# A helical minibinder against a bacterial DUF1353 domain-containing protein

The starting design is a 63-residue minibinder that lays two helices across a mostly helical patch of its target, a bacterial DUF1353 domain-containing protein.

Target: MGKFNNKISAEFHPPKKWILERALTYQNADMEESALQSVGIKCPASKITCKKGFETDLASVPRGIWWSISPWDIARAAIIHDLLYKRIREYRAENDYADNPDLETVVNNYTAAKKAADDVFLMAMKDASPSVPNWKIKAAYYAVVCFGRWSIIPTKDNI

Starting binder: QVTREDIDAVRNAHNRIYEEIVAPEEKRRHQGLSLEEEDALREFRHAYIEVGKLLRELIREYQ

Predicted structure:
């Protein structure tokens, strides 16, 4: 069982950007911290911190499911998940190149980190307040499990 | 609570998952899959089953 530190405080910058006005943290001892650490994500005291100023458009959740699930229902979990995916993209941008002699390890690391990030998303949605209906949690989770593989590909626009 | 749009979105997701299963299964049958490809296929097949259960529940509640 985990917990968030606060409700969201964020400023909307049209057309899609949200910028956090204060830090958002999620704490859960059940996270797969070793998988997250393998791509450079640190979790001191089993806590993930999304700092003030973090920019997000909630894009890590595939659009096909967003039409049926309001971002506000799962917003804190989605922000944490976006942070984790951004860290994975950064890891790949630095390490996922053809001549890397450790490329097999790099692929194993970001694959495990994505699974851990999606599991954090699941846990965080279950810890939402007010609670989120189970069907929405399951739909969002399987959407990122299946379609998030494209969201962790680094591009010039998502780093 | 459950709307028709909710059902349509989940049905669409269910169909999209199926589309990701078809080609890898054909490849496995004719060529075989790498360990990574087998893991991906396993994830898609599991998700297909679970989203299918979810879709059935939503349809029942809507009716």
């Amino acid at each position: 069982m985990g917990k968030f530190n606060n409700k969201i405080s964020a400023e909307f910058h049209p057309p899609k950007k949200w910028i956090l006005e204060r830090a958002l943290t999620y704490q859960n001892a059940d996270m797969e911290e070793s998988a997250l650490q393998s791509v450079g994500i640190k979790c001191p005291a089993s806590k993930i911190t999304c700092k003030k100023g973090f920019e997000t458009d909630l894009a890590s959740v595939p659009r096909g499911i967003w039409w049926s699930i309001s971002p506000w229902d799962i917003a804190r979990a989605a922000i944490i998940h976006d942070l984790l995916y951004k860290r994975i993209r950064e890891y790949r941008a630095e390490n996922d190149y053809a001549d890397n002699p450790d490329l097999e390890t790099v692929v194993n690391n970001y694959t495990a980190a994505k699974k851990a990030a999606d599991d954090v998303f699941l846990m965080a949605m279950k810890d939402a307040s007010p609670s989120v209906p189970n069907w929405k949690i399951k739909a969002a989770y399987y959407a990122v499990v299946c379609f998030g593989r494209w969201s962790i590909i680094p591009t010039k626009d998502n780093i | 609570q459950v709307t028709r749009e909710d059902i349509d979105a989940v049905r669409n997701a269910h169909n999209r998952i199926y589309e990701e299963i078809v080609a890898p299964e054909e490849k496995r049958r004719h060529q075989g899959l790498s360990l990574e490809e087998e893991d991906a296929l396993r994830e898609f097949r599991h998700a297909y089953i679970e989203v299918g259960k979810l879709l059935r529940e939503l349809i029942r509640e809507y009716q």

From binder helix 1, Asp6 rests on target Trp135, Ile17 on Cys146 and Phe147, and Glu20 on Phe147. Helix 2 runs from target Arg149, which pairs with binder Glu43, past the target's Tyr142 and back to Trp135.

All structures and outcomes here come from computation, so they are plausible predictions that no measurement has checked. Each variant is built on the best design so far, the incumbent, and compared with it.

## Along helix 2

The complex between the target and the Leu54 to Phe variant is predicted to be about as tight as the incumbent's. Leucine lies against target Trp135 and Ala139, whereas phenylalanine meets Phe147 and Trp150, at the other end of the patch. The binder has docked differently, so this says little about how a ring fits the original site. Leu54 stays.

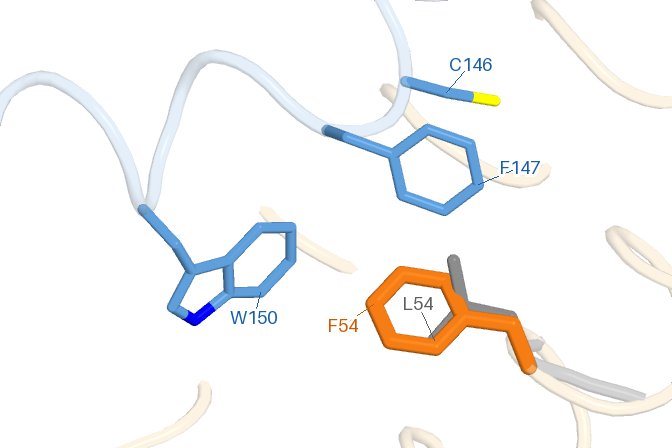
Leu54 to Phe near target Cys146, Phe147 and Trp150, with the old binder laid onto the new pose, the old side chain gray, the new one orange and target residues blue. Throughout, dashed lines are the polar contacts of just the one model drawn; the text goes by what most predictions agree on, which may be fewer bonds.

As for Phe44 to Trp, this binder is expected to hold the target more loosely. Phenylalanine sits against target Cys146 and Arg149, and with tryptophan the binder cannot be placed reliably. The larger ring may be more than this spot can accommodate, and the swap is dropped.

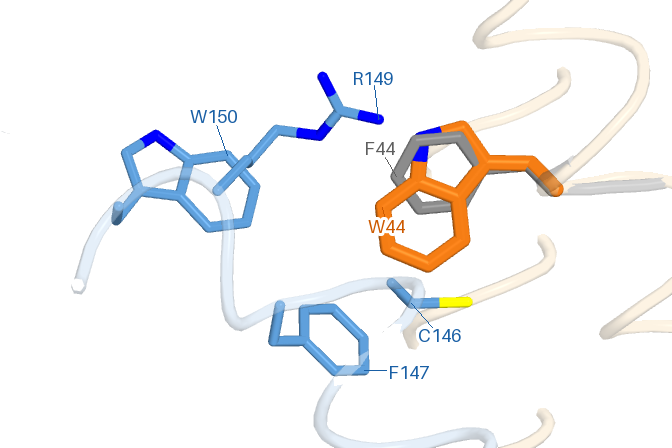
Phe44 to Trp, overlaid on the earlier pose, with target Cys146, Phe147, Arg149 and Trp150.

## Helix 1 beside target Phe147

With Arg16 to Gly in place, the binder's modelled hold loosens. Arginine only grazes target Gly64 and Phe147, yet the variant has no convincing docked position. Such slight contacts hardly explain the loss; more likely, glycine's flexibility destabilizes helix 1. Arg16 is kept.

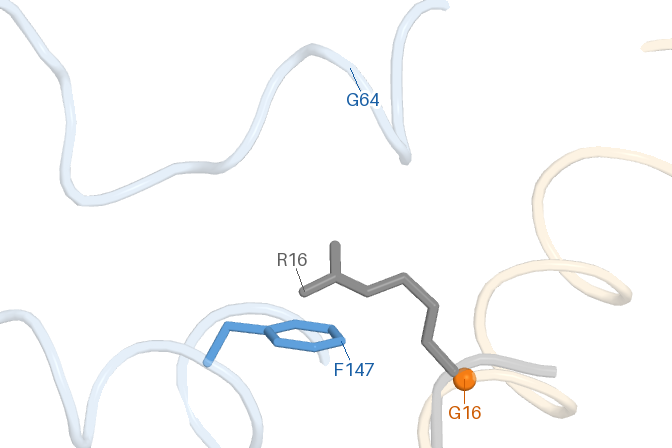
Arg16 to Gly, with target Gly64 and Phe147.

The Glu20 to Phe variant is computed to bind about as tightly as the incumbent. Glutamate already leans on target Phe147, and the ring keeps that contact while adding Trp150. Elsewhere, binder Ala47 comes off target Tyr142, so gain and loss may cancel. The incumbent stands.

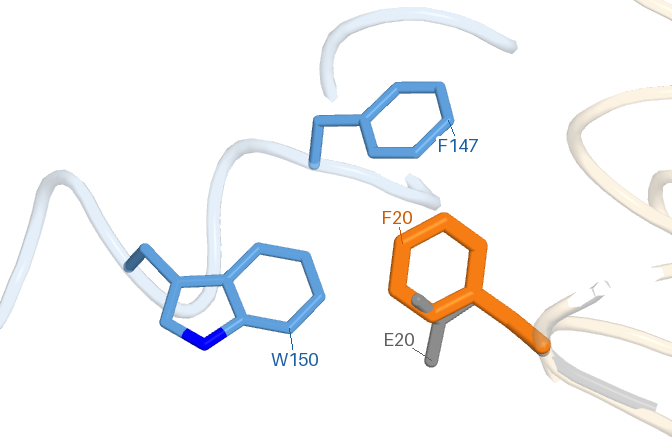
Glu20 to Phe, with target Phe147 and Trp150.

## Both ends of the patch and its rim

Taking Glu43 to Met and Leu54 to Ile together, both on helix 2, the binder is predicted to grip more tightly. Position 43 trades its salt bridge with target Arg149 for nonpolar contact with Val145. Position 54 keeps target Trp135 and exchanges Ala139 for Lys138, whose long aliphatic stem can support a hydrophobic neighbour. Better packing is a reasonable inference, though neither swap can be credited alone. Both go into the new incumbent.

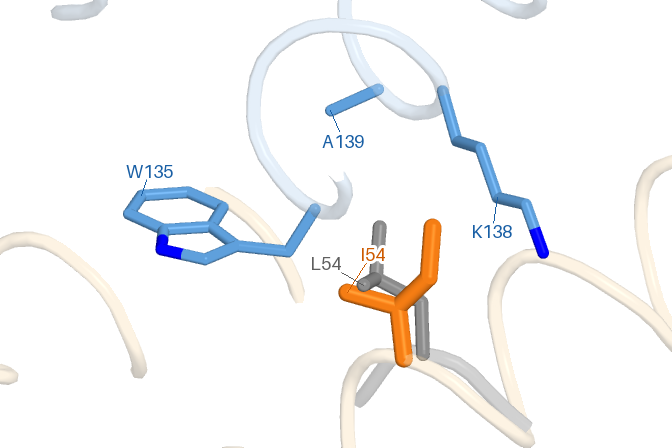
Leu54 to Ile, with target Trp135, Lys138 and Ala139.

Given Arg16 to Val on helix 1, the hold is expected to loosen greatly. Arginine merely brushes target Phe147 in this incumbent, but the valine variant finds no dependable placement. Valine, like glycine, is a poorer helix former than arginine, which could account for both results. Arginine remains.

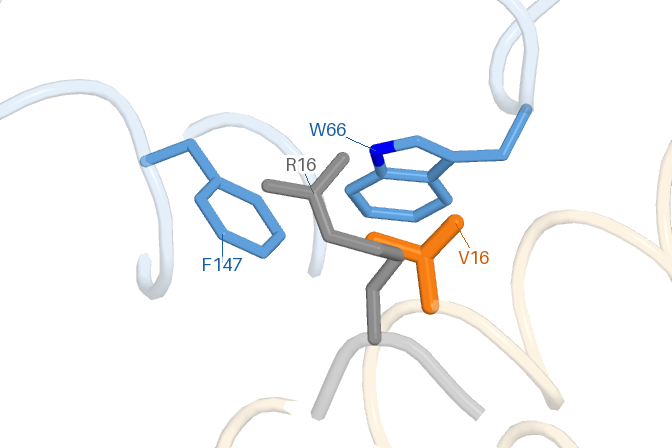
Arg16 to Val, with target Trp66 and Phe147.

The complex carrying Phe44 to Leu and Ile54 to Glu is modelled as far weaker than the incumbent's. The old side chains cover target Cys146 and the Trp135–Lys138 pair respectively, while the new ones cannot be located with confidence. Pressing a carboxylate against tryptophan could be costly even with lysine nearby, but the two effects cannot be separated. Neither swap is kept.

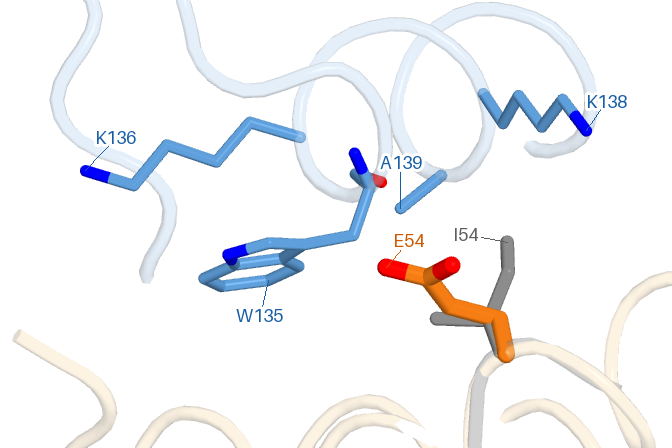
Ile54 to Glu, overlaid on the earlier pose, with target Trp135, Lys136, Lys138 and Ala139.

## Helix 2 over target Tyr142, Val145 and Cys146

In the case of Met43 to Gln, predicted binding is much looser. Methionine touches target Val145, and with glutamine the docking becomes uncertain. Glutamine has similar reach but offers neither methionine's greasy surface nor the original glutamate's charge, so it may suit neither Val145 nor Arg149 on the target. Met43 stays.

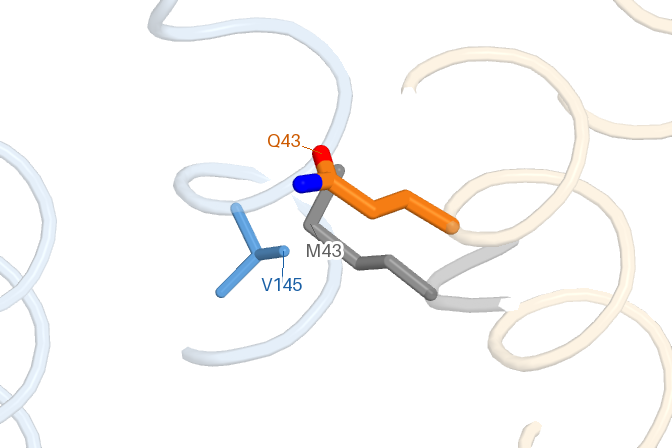
Met43 to Gln, with target Val145.

Once His46 to Asn is present, the computed hold slackens sharply. Histidine both lies against target Tyr142 and hydrogen bonds to it; the variant yields no trustworthy arrangement. Asparagine can also hydrogen bond, but probably lacks the reach and ring surface to substitute. His46 is retained.

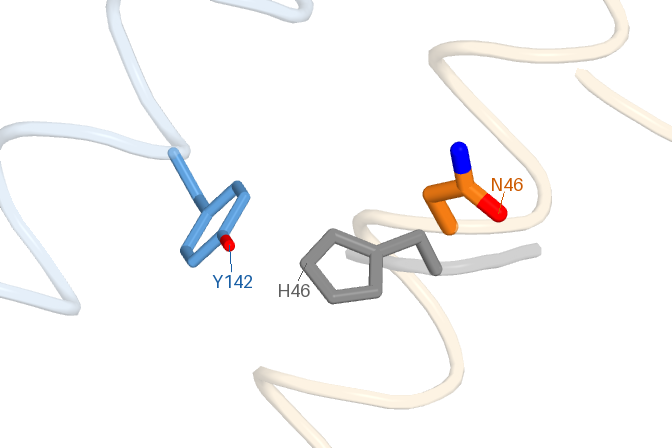
His46 to Asn, with target Tyr142.

The Phe44 to Asn variant is predicted to form a far tighter complex than the incumbent does. Asparagine touches target Cys146 just as phenylalanine does, and the differences appear elsewhere. Binder Ile21 gains target Cys146 and Phe147, and binder Glu25 forms a salt bridge with target Arg149. Meanwhile binder Ala13 leaves target Trp66, Met43 leaves Val145, and His46 loses its hydrogen bond to Tyr142.

The smaller side chain seems to let the binder settle with Ile21 against the target, a reading that also fits the poor showing of tryptophan here. This variant becomes the incumbent.

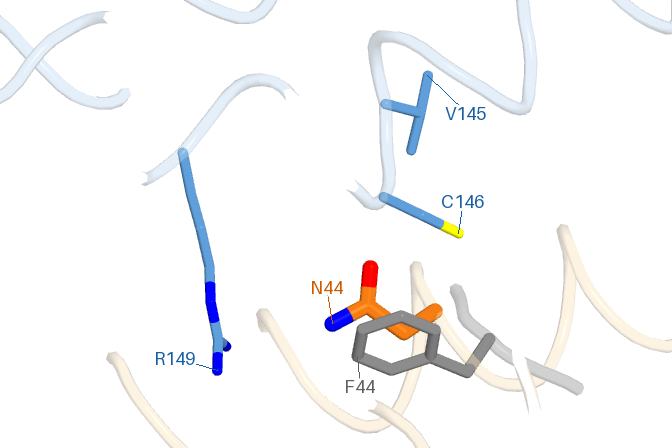
Phe44 to Asn, with target Val145, Cys146 and Arg149.

## Helix 2 against target Trp135 and Tyr142

Turning to Leu58 to Tyr, the binder is expected to attach much more loosely. Leucine, near the end of helix 2, rests on target Trp135, and tyrosine leaves the binding geometry unresolved. Either the ring's bulk or its hydroxyl could be responsible. The swap is discarded.

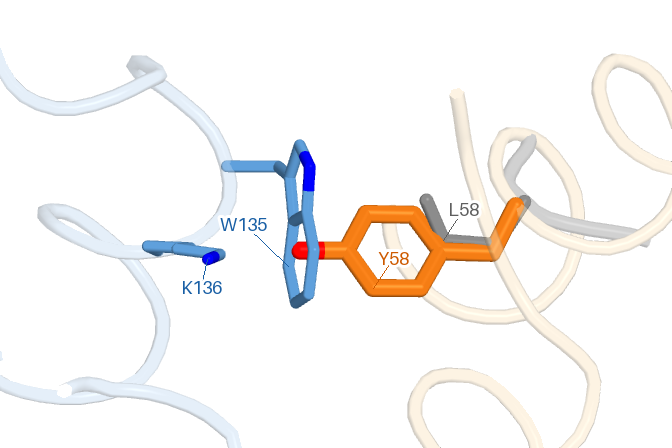
Leu58 to Tyr, overlaid on the earlier pose, with target Trp135 and Lys136.

With Leu58 to Phe, the modelled hold weakens greatly. Leucine's contact with target Trp135 again gives way to an ill-defined complex. Since phenylalanine has no hydroxyl, the large, rigid ring is the likelier problem in both variants. Leu58 stays.

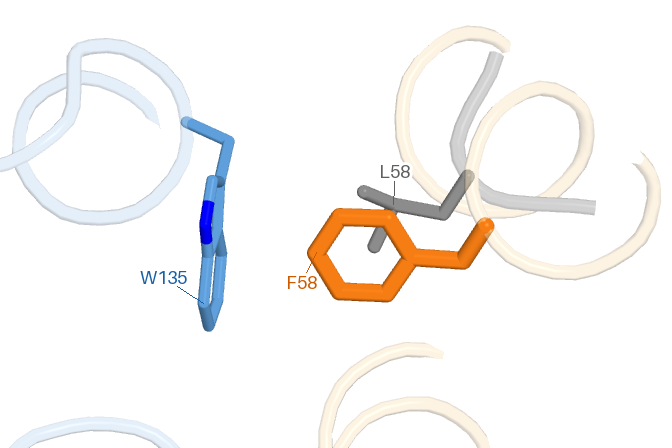
Leu58 to Phe, with target Trp135.

The complex with the Glu50 to Asp variant is computed to be far less tight than the incumbent's. Glutamate lies along target Tyr142, whereas aspartate ends up at target Phe147 in a different binding mode. The charge is unchanged, which suggests that glutamate's extra methylene supplies useful reach or packing surface. Glu50 is kept.

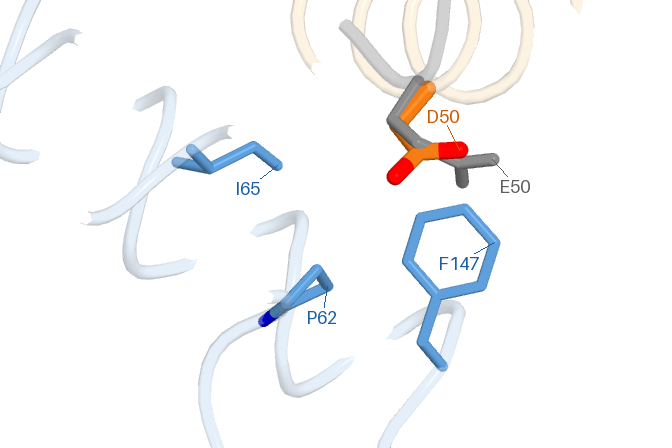
Glu50 to Asp, with the old binder laid onto the new pose beside target Pro62, Ile65 and Phe147.

## The binding face of helix 1

As for Ala13 to Leu, this binder is predicted to bind more tightly. Alanine scarcely reaches target Ile65, while leucine extends onto target Ala139 and Ala143. Those small residues probably leave a shallow hydrophobic hollow on the target helix, which leucine can fill while remaining comfortable in its own helix. The swap joins the incumbent.

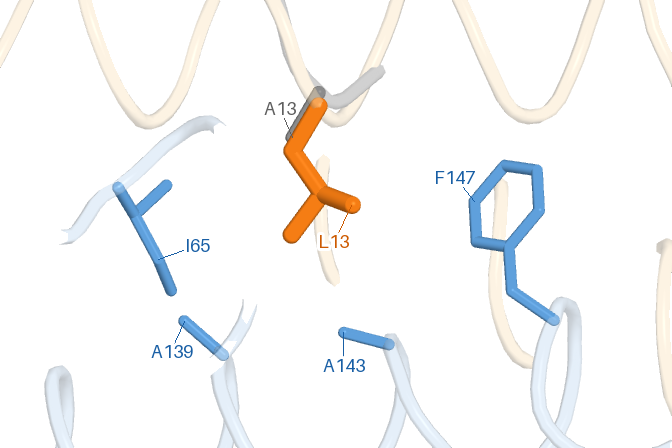
Ala13 to Leu, with target Ile65, Ala139, Ala143 and Phe147.

Given Asp6 to Tyr, the expected hold stays about the same. Both side chains lean on target Trp135, but tyrosine replaces aspartate's hydrogen bond to target Ser68 with packing against Ile69. It looks like an even exchange of polar for nonpolar contact, and Asp6 remains.

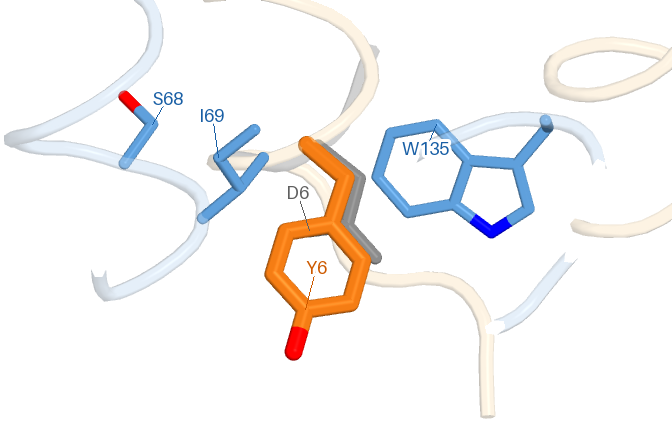
Asp6 to Tyr, with target Ser68, Ile69 and Trp135.

The Ile21 to Leu variant is modelled as binding about as tightly as the incumbent. Leucine keeps isoleucine's contacts with target Phe147 and Trp150 and adds Cys146, with no clear benefit. Either isomer apparently covers these aromatic rings adequately, so Ile21 stays.

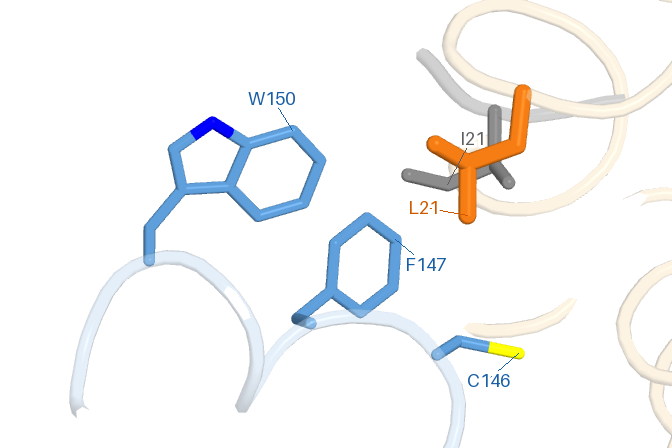
Ile21 to Leu, with target Cys146, Phe147 and Trp150.

## The whole interface

The best design carries Ala13 to Leu, Glu43 to Met, Phe44 to Asn and Leu54 to Ile. It is predicted to bind far better than the start, with a confidently modelled interface.

Final binder: QVTREDIDAVRNLHNRIYEEIVAPEEKRRHQGLSLEEEDALRMNRHAYIEVGKILRELIREYQ

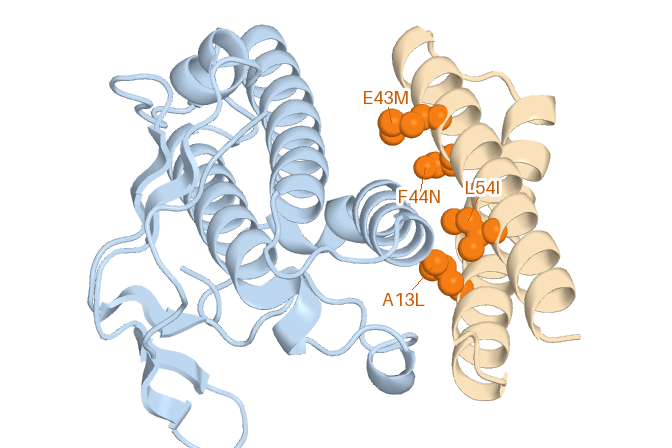
The final complex, with the target pale blue, the binder pale orange and side chains that differ from the start as orange spheres.

The predictions favor a binder that covers this target's aromatic residues largely with medium-sized aliphatic side chains. Target Trp135 takes binder Val10, Ile54 and Leu58, with aspartate or tyrosine at position 6. Target Phe147 takes binder Ile17 and either isoleucine or leucine at 21, flanked by Arg16 and Glu20. Between these ends, binder Leu13 covers target Ala139 and Ala143, while binder His46, Ala47, Glu50 and Val51 surround target Tyr142. Position 44 does best with the small, polar asparagine, and methionine is preferred to glutamine at 43, although its Val145 contact does not persist.

The same predictions argue against aromatic rings at 44 and 58, shorter side chains at 46 and 50, and poor helix formers at 16. Glutamate at 54 is suspect, though it appears only in a paired swap. New aromatic rings at 6, 20 and 54 bring no predicted gain; added bulk pays at 13, where the target's own side chains are small.